The starting design is a helical minibinder of 94 residues, set against a bacterial YdhG-like domain-containing protein.

Target sequence: MATAKKAPVTSPTGASVEDFLAAVPDARRQADARTLCALMTEVTGEQPVMWGPSIVGFGSYHYRYASGHEGDAPRAAFSPRKPHLVVYLVGDFETRHATAVAKLGPHTAGKGCLYLKRLDGIDIGVLRELIERTYRVAKGIDKANSD

Starting binder: SAILAQFTDPEDRRLIELFMALVDALVDGDPEGEEALARQLAQALQDPANRAVLREYFRRMPDEEMYPAALEFENMATNPESERLYNRFVEIDQ

The predicted pose of the binder on its target:
């Protein structure tokens, strides 16, 4: 069996973020995705970039797995994926920022991400705080992995 | 990995190794490996016991290592089969 290595699926593609957002079929999710994109642009100071087919990412950092695998990832990211808007955040935000997360509004969370149905009811100030912190955490990881 | 060593049941370790291999295939850009491993993992995760094992593995994984893996899973779902696997991953991660 032949195996061919290619560029990582999750890497900058050069595809248009505007075309991606415009293609989101649900009008409410599209509007929320545009709001989130604008918020992350403002908070991070980075322009949005497509990372693979489904992720809008902001900035980049270098990571290494314990296995020795390494790569690049956006410092902050989101996807307007059904059934949620998914906000990708580096670091243990649930534990380290529990008071803020308790005030965020309707959400669920996983390892490294928030799942939001809508931005309606979300405390944008709290969300801004979480985005600022993922950017800073990722910057620290990037510095630690620099040669 | 040090986390994998914490699981003593050989079947549980095999499941976790399958997850790790899929992430590696995505990171390395191995589309043939990705397809085969995604199918195997999707089938394995129909069993609730396997979902519980993977959930415990995720709980023990450092967030900084899980974050890149989560991004890879976000990007893999471009067909109905991969979308079902992604939805299972989200369910486990919550």
């Amino acid at each position: 069996m032949a195996t061919a290595k290619k560029a990582p699926v999750t890497s900058p593609t050069g595809a248009s973020v505007e075309d991606f957002l415009a293609a989101v079929p649900d009008a409410r999710r599209q509007a929320d995705a545009r709001t989130l994109c604008a918020l992350m642009t403002e908070v991070t100071g980075e322009q949005p970039v497509m990372w693979g087919p489904s992720i809008v990412g902001f900035g980049s950092y270098h990571y290494r797995y314990a296995s020795g695998h390494e790569g690049d990832a956006p410092r902050a990211a989101f996807s307007p994926r059904k059934p949620h808007l998914v906000v990708y955040l580096v670091g243990d935000f649930e534990t380290r920022h529990a008071t803020a997360v308790a005030k965020l509004g309707p959400h669920t969370a996983g390892k490294g991400c928030l799942y939001l149905k809508r931005l309606d009811g979300i405390d944008i100030g709290v969300l801004r705080e979480l985005i600022e912190r993922t950017y800073r955490v990722a910057k620290g990881i990037d510095k630690a992995n620099s040669d | 990995s040090a986390i994998l060593a914490q699981f003593t049941d050989p079947e549980d370790r095999r499941l976790i190794e399958l997850f790790m291999a899929l992430v590696d295939a995505l990171v390395d850009g191995d589309p043939e490996g990705e397809e085969a491993l995604a199918r195997q993992l999707a089938q394995a995760l129909q069993d609730p016991a396997n979902r519980a094992v993977l959930r415990e593995y995720f709980r023990r994984m450092p967030d900084e290592e899980m974050y890149p893996a989560a991004l890879e899973f976000e990007n893999m779902a471009t067909n109905p089969e991969s979308e079902r696997l992604y939805n299972r991953f989200v369910e486990i991660d919550q």

The binder lays helix 5 across the target's strands. Helices 2 and 3 approach the target's N-terminal stretch, with helix 2 also meeting target Tyr65 and His69, while helix 6 reaches target Arg81 and Tyr115. All structures and effects on binding here are computed rather than measured, and may be mistaken.

Problem: What does p.Asn75His, in binder helix 5, do to the design?

Solution: It ranks worse, so the starting design stays. Asn75 hydrogen-bonds to target Thr10 and the backbone of Trp51 and Ser54. Histidine keeps the Thr10 bond but loses the backbone bonds, along with contact with target Gly52 and Ile55. Its ring probably cannot match the way the small amide fits this loop.

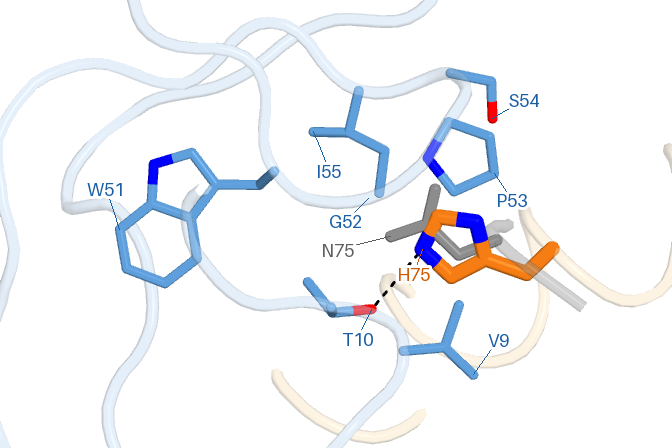
The change p.Asn75His, with the old side chain gray, the new one orange and target residues, including Thr10, Trp51 and Ser54, blue. These views use one predicted model apiece and draw its polar contacts as dashes; some don't hold up in repeat predictions, and the text doesn't count them.

Problem: How does p.Asp24Ser, in binder helix 2, fare?

Solution: It is predicted to boost binding and is carried forward. Aspartate only rests against target His69, whereas serine hydrogen-bonds to it, perhaps because the short hydroxyl is better placed. Binder Glu65 also gains a bond to the backbone of target Ala66.

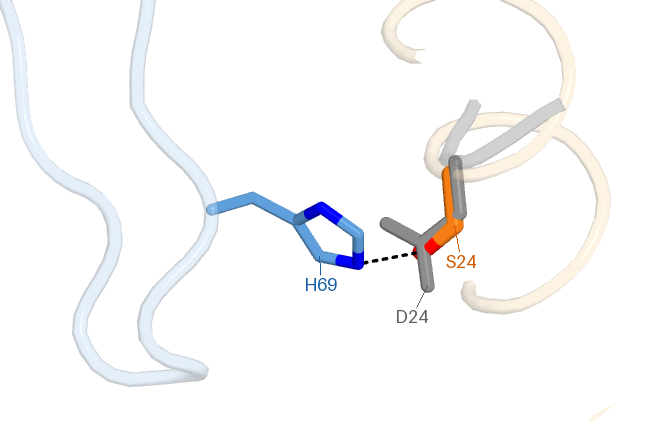
The change p.Asp24Ser beside target His69.

Problem: What follows from p.Glu72Phe in binder helix 5?

Solution: Computed binding goes down sharply, and the change is dropped. Glutamate hydrogen-bonds to target Thr10. Phenylalanine touches target Pro8, Val9, Thr10 and Tyr63 but cannot make that bond, and binder Gln94 loses its bond to target Thr108. Added nonpolar contact seems a poor substitute for a polar partner here.

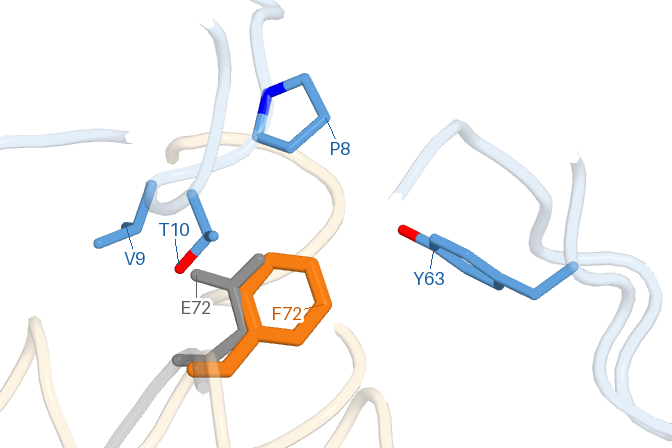
The change p.Glu72Phe among target Pro8, Val9, Thr10 and Tyr63.

Problem: At the same binder position, what does p.Glu72His do?

Solution: This design ranks better and becomes the best design so far. Histidine preserves glutamate's hydrogen bond to target Thr10, adds one to Tyr63 and lies against Val9. Binder Asp28 also gains a bond to target His69. The comparison with phenylalanine suggests that a ring suits this site if it can hydrogen-bond.

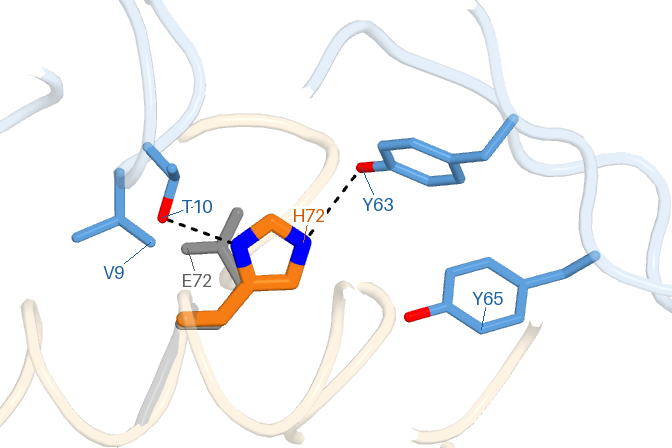
The change p.Glu72His with target Val9, Thr10, Tyr63 and Tyr65.

Problem: How does the design respond to p.Asp93Asn in binder helix 6?

Solution: Computed binding goes up, and Asn93 joins Ser24 and His72 in the best design so far. Both side chains touch target Gly110 and hydrogen-bond to the backbone of Lys111. Elsewhere, binder Leu71 gains contact with target Thr10. The local contacts do not explain the gain, though a neutral amide may be easier to bury than a charge.

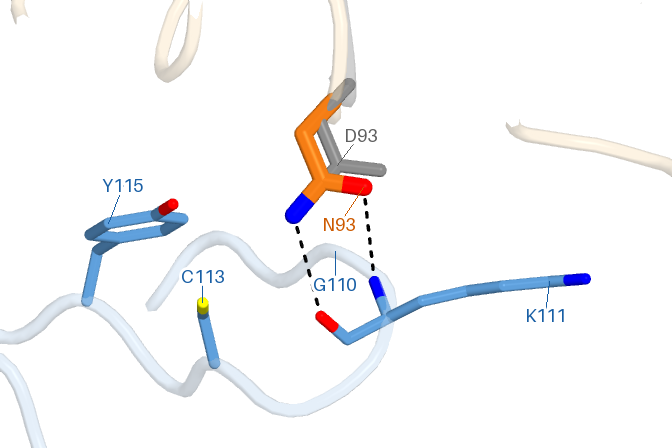
The change p.Asp93Asn near target Gly110 and Lys111.

Problem: What is the effect of p.Gln94Lys at the binder's C-terminus?

Solution: The ranking is about the same, so glutamine stays. Lysine keeps the contact with target Tyr115 but gives up the hydrogen bond to Thr108. A bond at a chain end, where residues are often mobile, may be worth little.

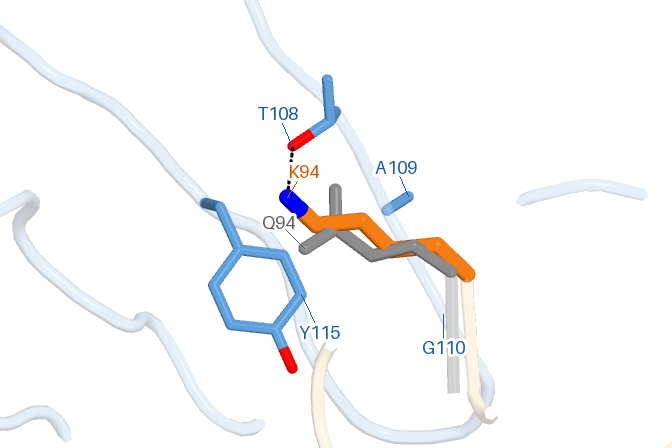
The change p.Gln94Lys near target Thr108 and Tyr115.

Problem: Where does p.Val90Tyr, in binder helix 6, rank?

Solution: It comes out roughly level with the best design so far and is not kept. Tyrosine retains valine's contact with target Tyr115 and also reaches His84, forming a hydrogen bond. Binder Asn75 loses contact with target Ile55, and the longer reach brings no evident net benefit.

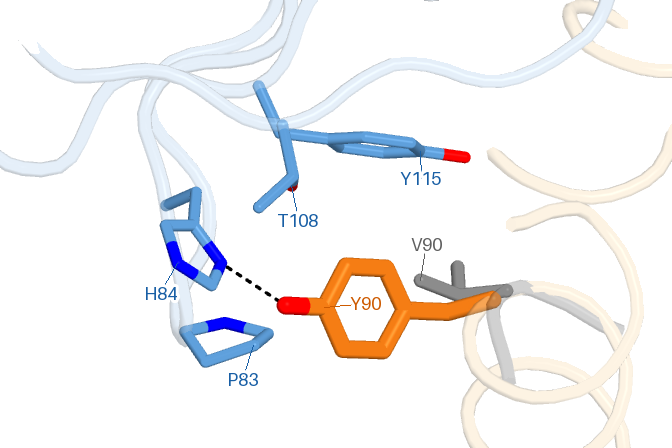
The change p.Val90Tyr with target His84 and Tyr115.

Problem: What happens with p.Leu71Ser in binder helix 5?

Solution: It is predicted to diminish binding greatly, and leucine is retained. Leu71 nestles among target Thr10, Ile55, Pro74 and Tyr88. Serine hydrogen-bonds to Thr10 but no longer touches the others, probably leaving a hydrophobic patch unfilled.

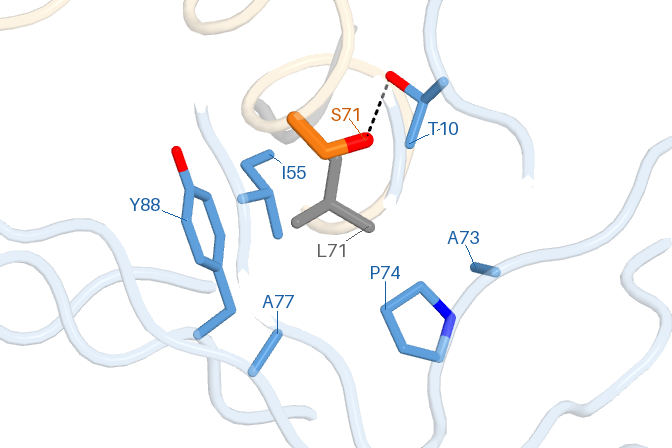
The change p.Leu71Ser among target Thr10, Ile55, Pro74 and Tyr88.

Problem: How does p.Val23Ile, in binder helix 2, compare?

Solution: Computed binding is essentially unchanged, and valine remains. Either residue leans on target Tyr65, so the extra carbon appears to find nothing useful to cover.

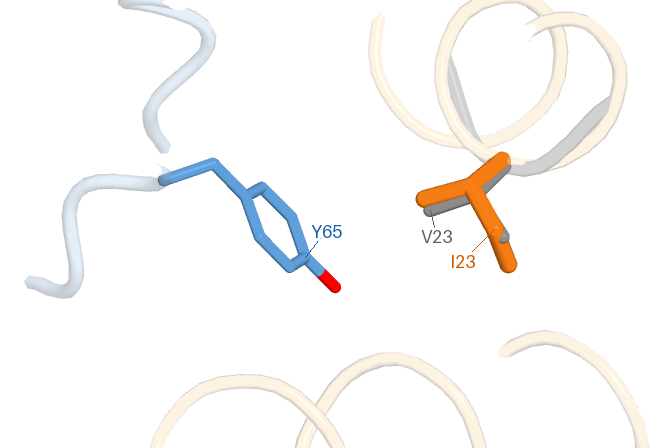
The change p.Val23Ile against target Tyr65.

Problem: What does p.Glu32Asp do in binder helix 3?

Solution: The design ranks about the same and is set aside. Glutamate touches target Thr3, while the shorter aspartate has no consistent partner. This contact near the tip of the target chain seems dispensable.

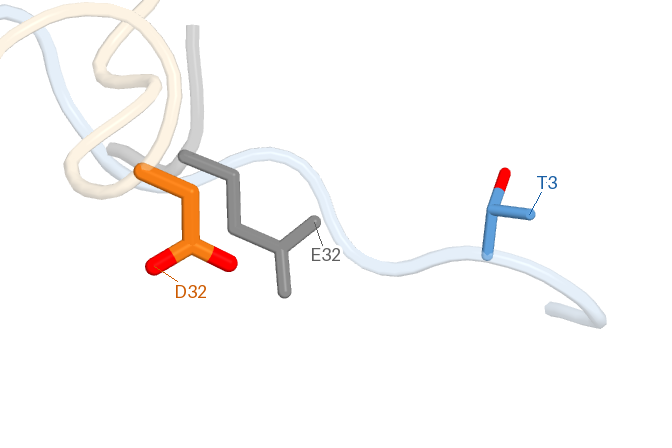
The change p.Glu32Asp near target Thr3.

Problem: What comes of p.Asp63Asn in binder helix 5?

Solution: Predicted binding holds steady, so aspartate stays. Asp63 bonds to the backbone of target Asp92 and touches Lys111, but sits close to the negative charge of Asp92. Asparagine removes that repulsion, bonds to the backbone of target Gly91 instead and loses the Lys111 contact. These effects may cancel.

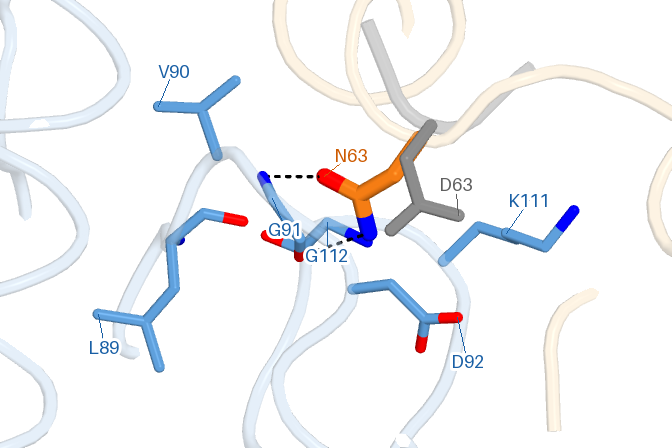
The change p.Asp63Asn with target Gly91, Asp92 and Lys111.

Problem: How does p.Asn75Leu, in binder helix 5, turn out?

Solution: Computed binding goes down, and asparagine is kept. Leucine still touches target Gly52 and Ile55, but cannot hydrogen-bond to Thr10 or the backbone of Trp51 and Ser54. The binder's backbone bonds to target Lys6 and Val9 also disappear. As with histidine, the result suggests that this loop needs the amide's bonds.

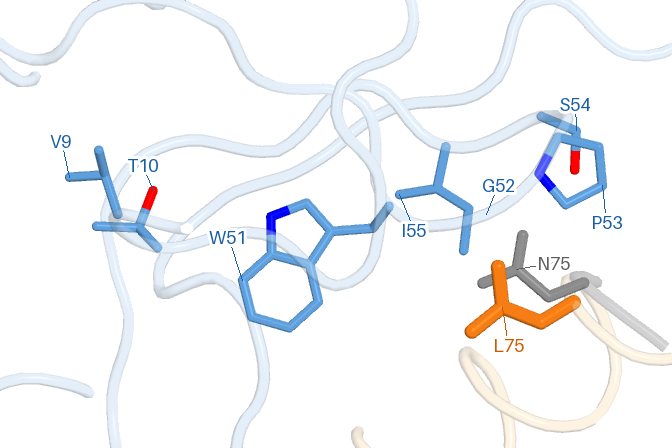
The change p.Asn75Leu beside target Thr10 and the stretch from Trp51 to Ile55.

Problem: What results from p.Glu64Lys in binder helix 5?

Solution: The ranking hardly moves, and the change is not adopted. Glutamate rests on target Ile141, while lysine only grazes target Tyr61, Val90 and Ile141. Neither forms a salt bridge with the target, which may be why reversing the charge matters little.

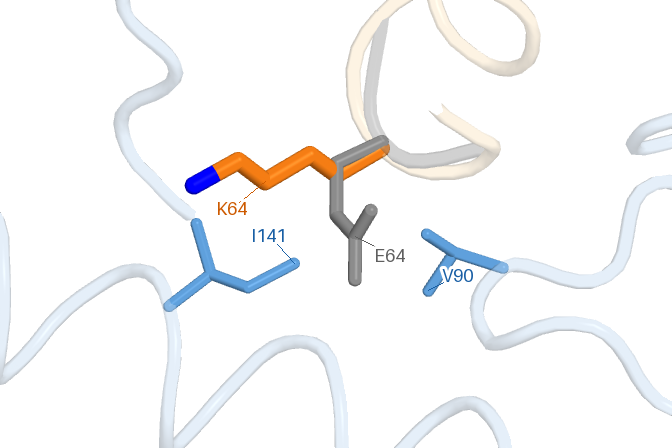
The change p.Glu64Lys near target Val90 and Ile141.

Problem: How does the design fare with p.Val90Phe in binder helix 6?

Solution: Computed binding stays about level, leaving valine in place. Like tyrosine, phenylalanine adds contact with target His84 while keeping Tyr115. With or without a hydroxyl, a ring seems to offer no advantage here.

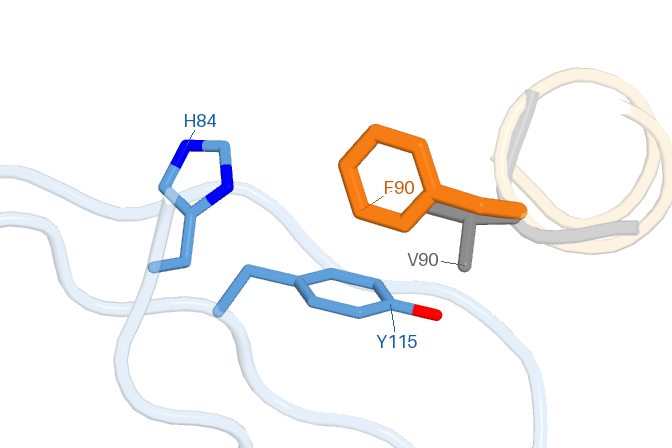
The change p.Val90Phe with target His84 and Tyr115.

Problem: What is the outcome of p.Leu71Lys in binder helix 5?

Solution: It ranks far worse and is discarded. Lysine keeps leucine's contacts with target Pro74 and Tyr88 and reaches Ala77, but loses Thr10 and Ile55. Binder Tyr67 also shifts its hydrogen bond from the backbone of target Pro74 to that of Arg75. Burying a charge is probably costly, and together with serine this points to a need for nonpolar bulk.

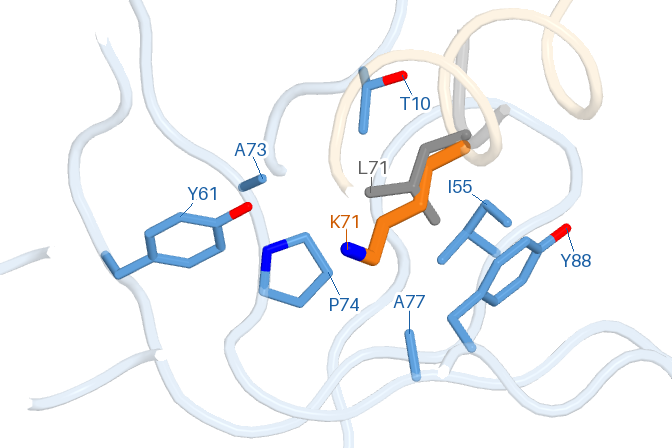
The change p.Leu71Lys among target Ile55, Pro74, Ala77 and Tyr88.

Problem: Where does p.Tyr86Leu, in binder helix 6, leave the design?

Solution: Predicted binding is much the same, and tyrosine stays. Both residues lie against target Arg81, so that contact apparently does not require an aromatic ring.

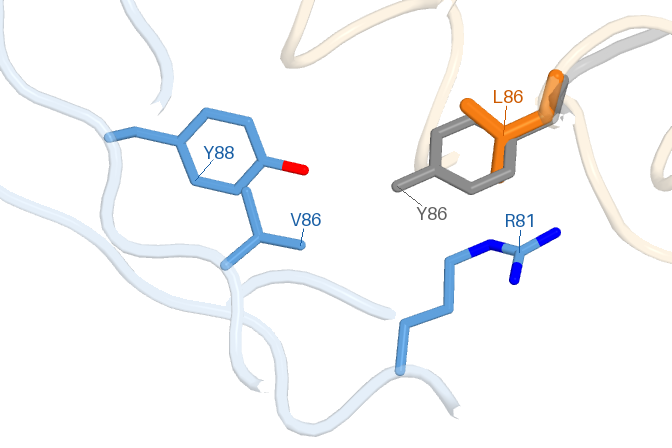
The change p.Tyr86Leu near target Arg81, Val86 and Tyr88.

Problem: What does p.Ala69Glu do in binder helix 5?

Solution: It is predicted to diminish binding severely, so alanine remains. The backbone of Ala69 hydrogen-bonds to target Tyr65, whereas glutamate loses that bond and merely brushes the tyrosine. Backbone bonds from binder Glu65 to target Tyr65, Leu26 to target Val9 and Phe58 to target Lys111 also vanish. The larger, charged side chain may disturb how the whole binder sits.

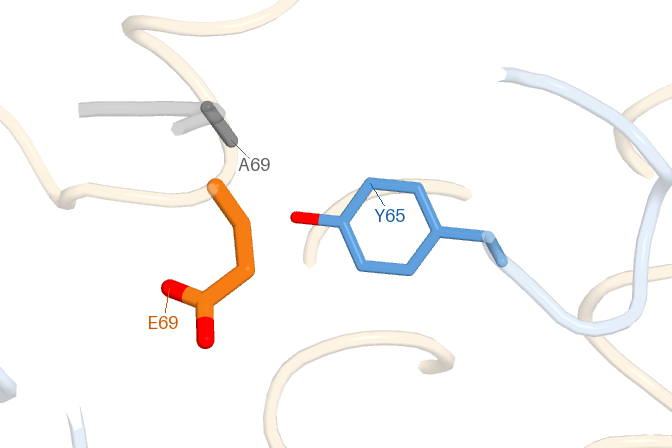
The change p.Ala69Glu beside target Tyr65.

The best design overall combines p.Asp24Ser, p.Glu72His and p.Asp93Asn. It ranks far better than the start, and its interface is predicted with confidence.

Final binder: SAILAQFTDPEDRRLIELFMALVSALVDGDPEGEEALARQLAQALQDPANRAVLREYFRRMPDEEMYPAALHFENMATNPESERLYNRFVEINQ

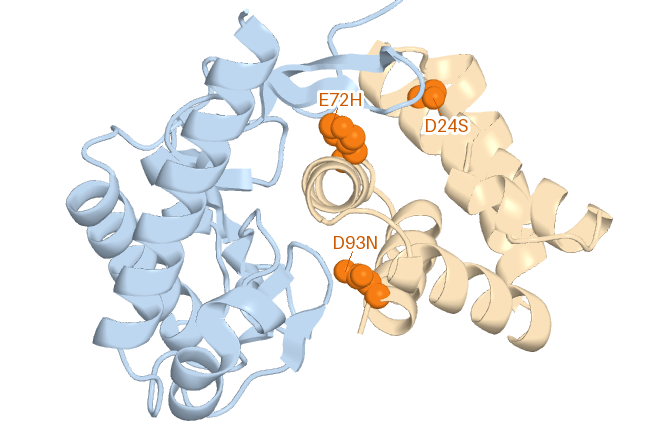
The whole final complex, with the target pale blue, the binder pale orange and the changed side chains Ser24, His72 and Asn93 as orange spheres.

Against this target, the predictions favor an interface carried by binder helix 5. They prefer nonpolar leucine at position 71 against target Ile55, Pro74 and Tyr88, and small alanine at 69 beside target Tyr65. Hydrogen-bonding side chains do best nearby: histidine at 72 for target Thr10 and Tyr63, and asparagine at 75 for the backbone of target Trp51 and Ser54. Binder Tyr67 and Glu74 also make extensive modelled contacts, the latter including a salt bridge to target Arg81, but no change tests their importance.

Around this core, the predictions favor neutral polar residues over aspartate at binder positions 24 and 93. Serine sits by target His69, although its hydrogen bond gives way to simple contact in the final model, and asparagine bonds to the backbone of target Lys111. Binder positions 23, 32, 63, 64, 86, 90 and 94 tolerate the changes tried without benefiting. The choices to avoid, by these predictions, are a small polar or charged residue at 71, a large charged one at 69, a ring that cannot hydrogen-bond at 72, and replacements at 75 that give up the bonds to the target's backbone.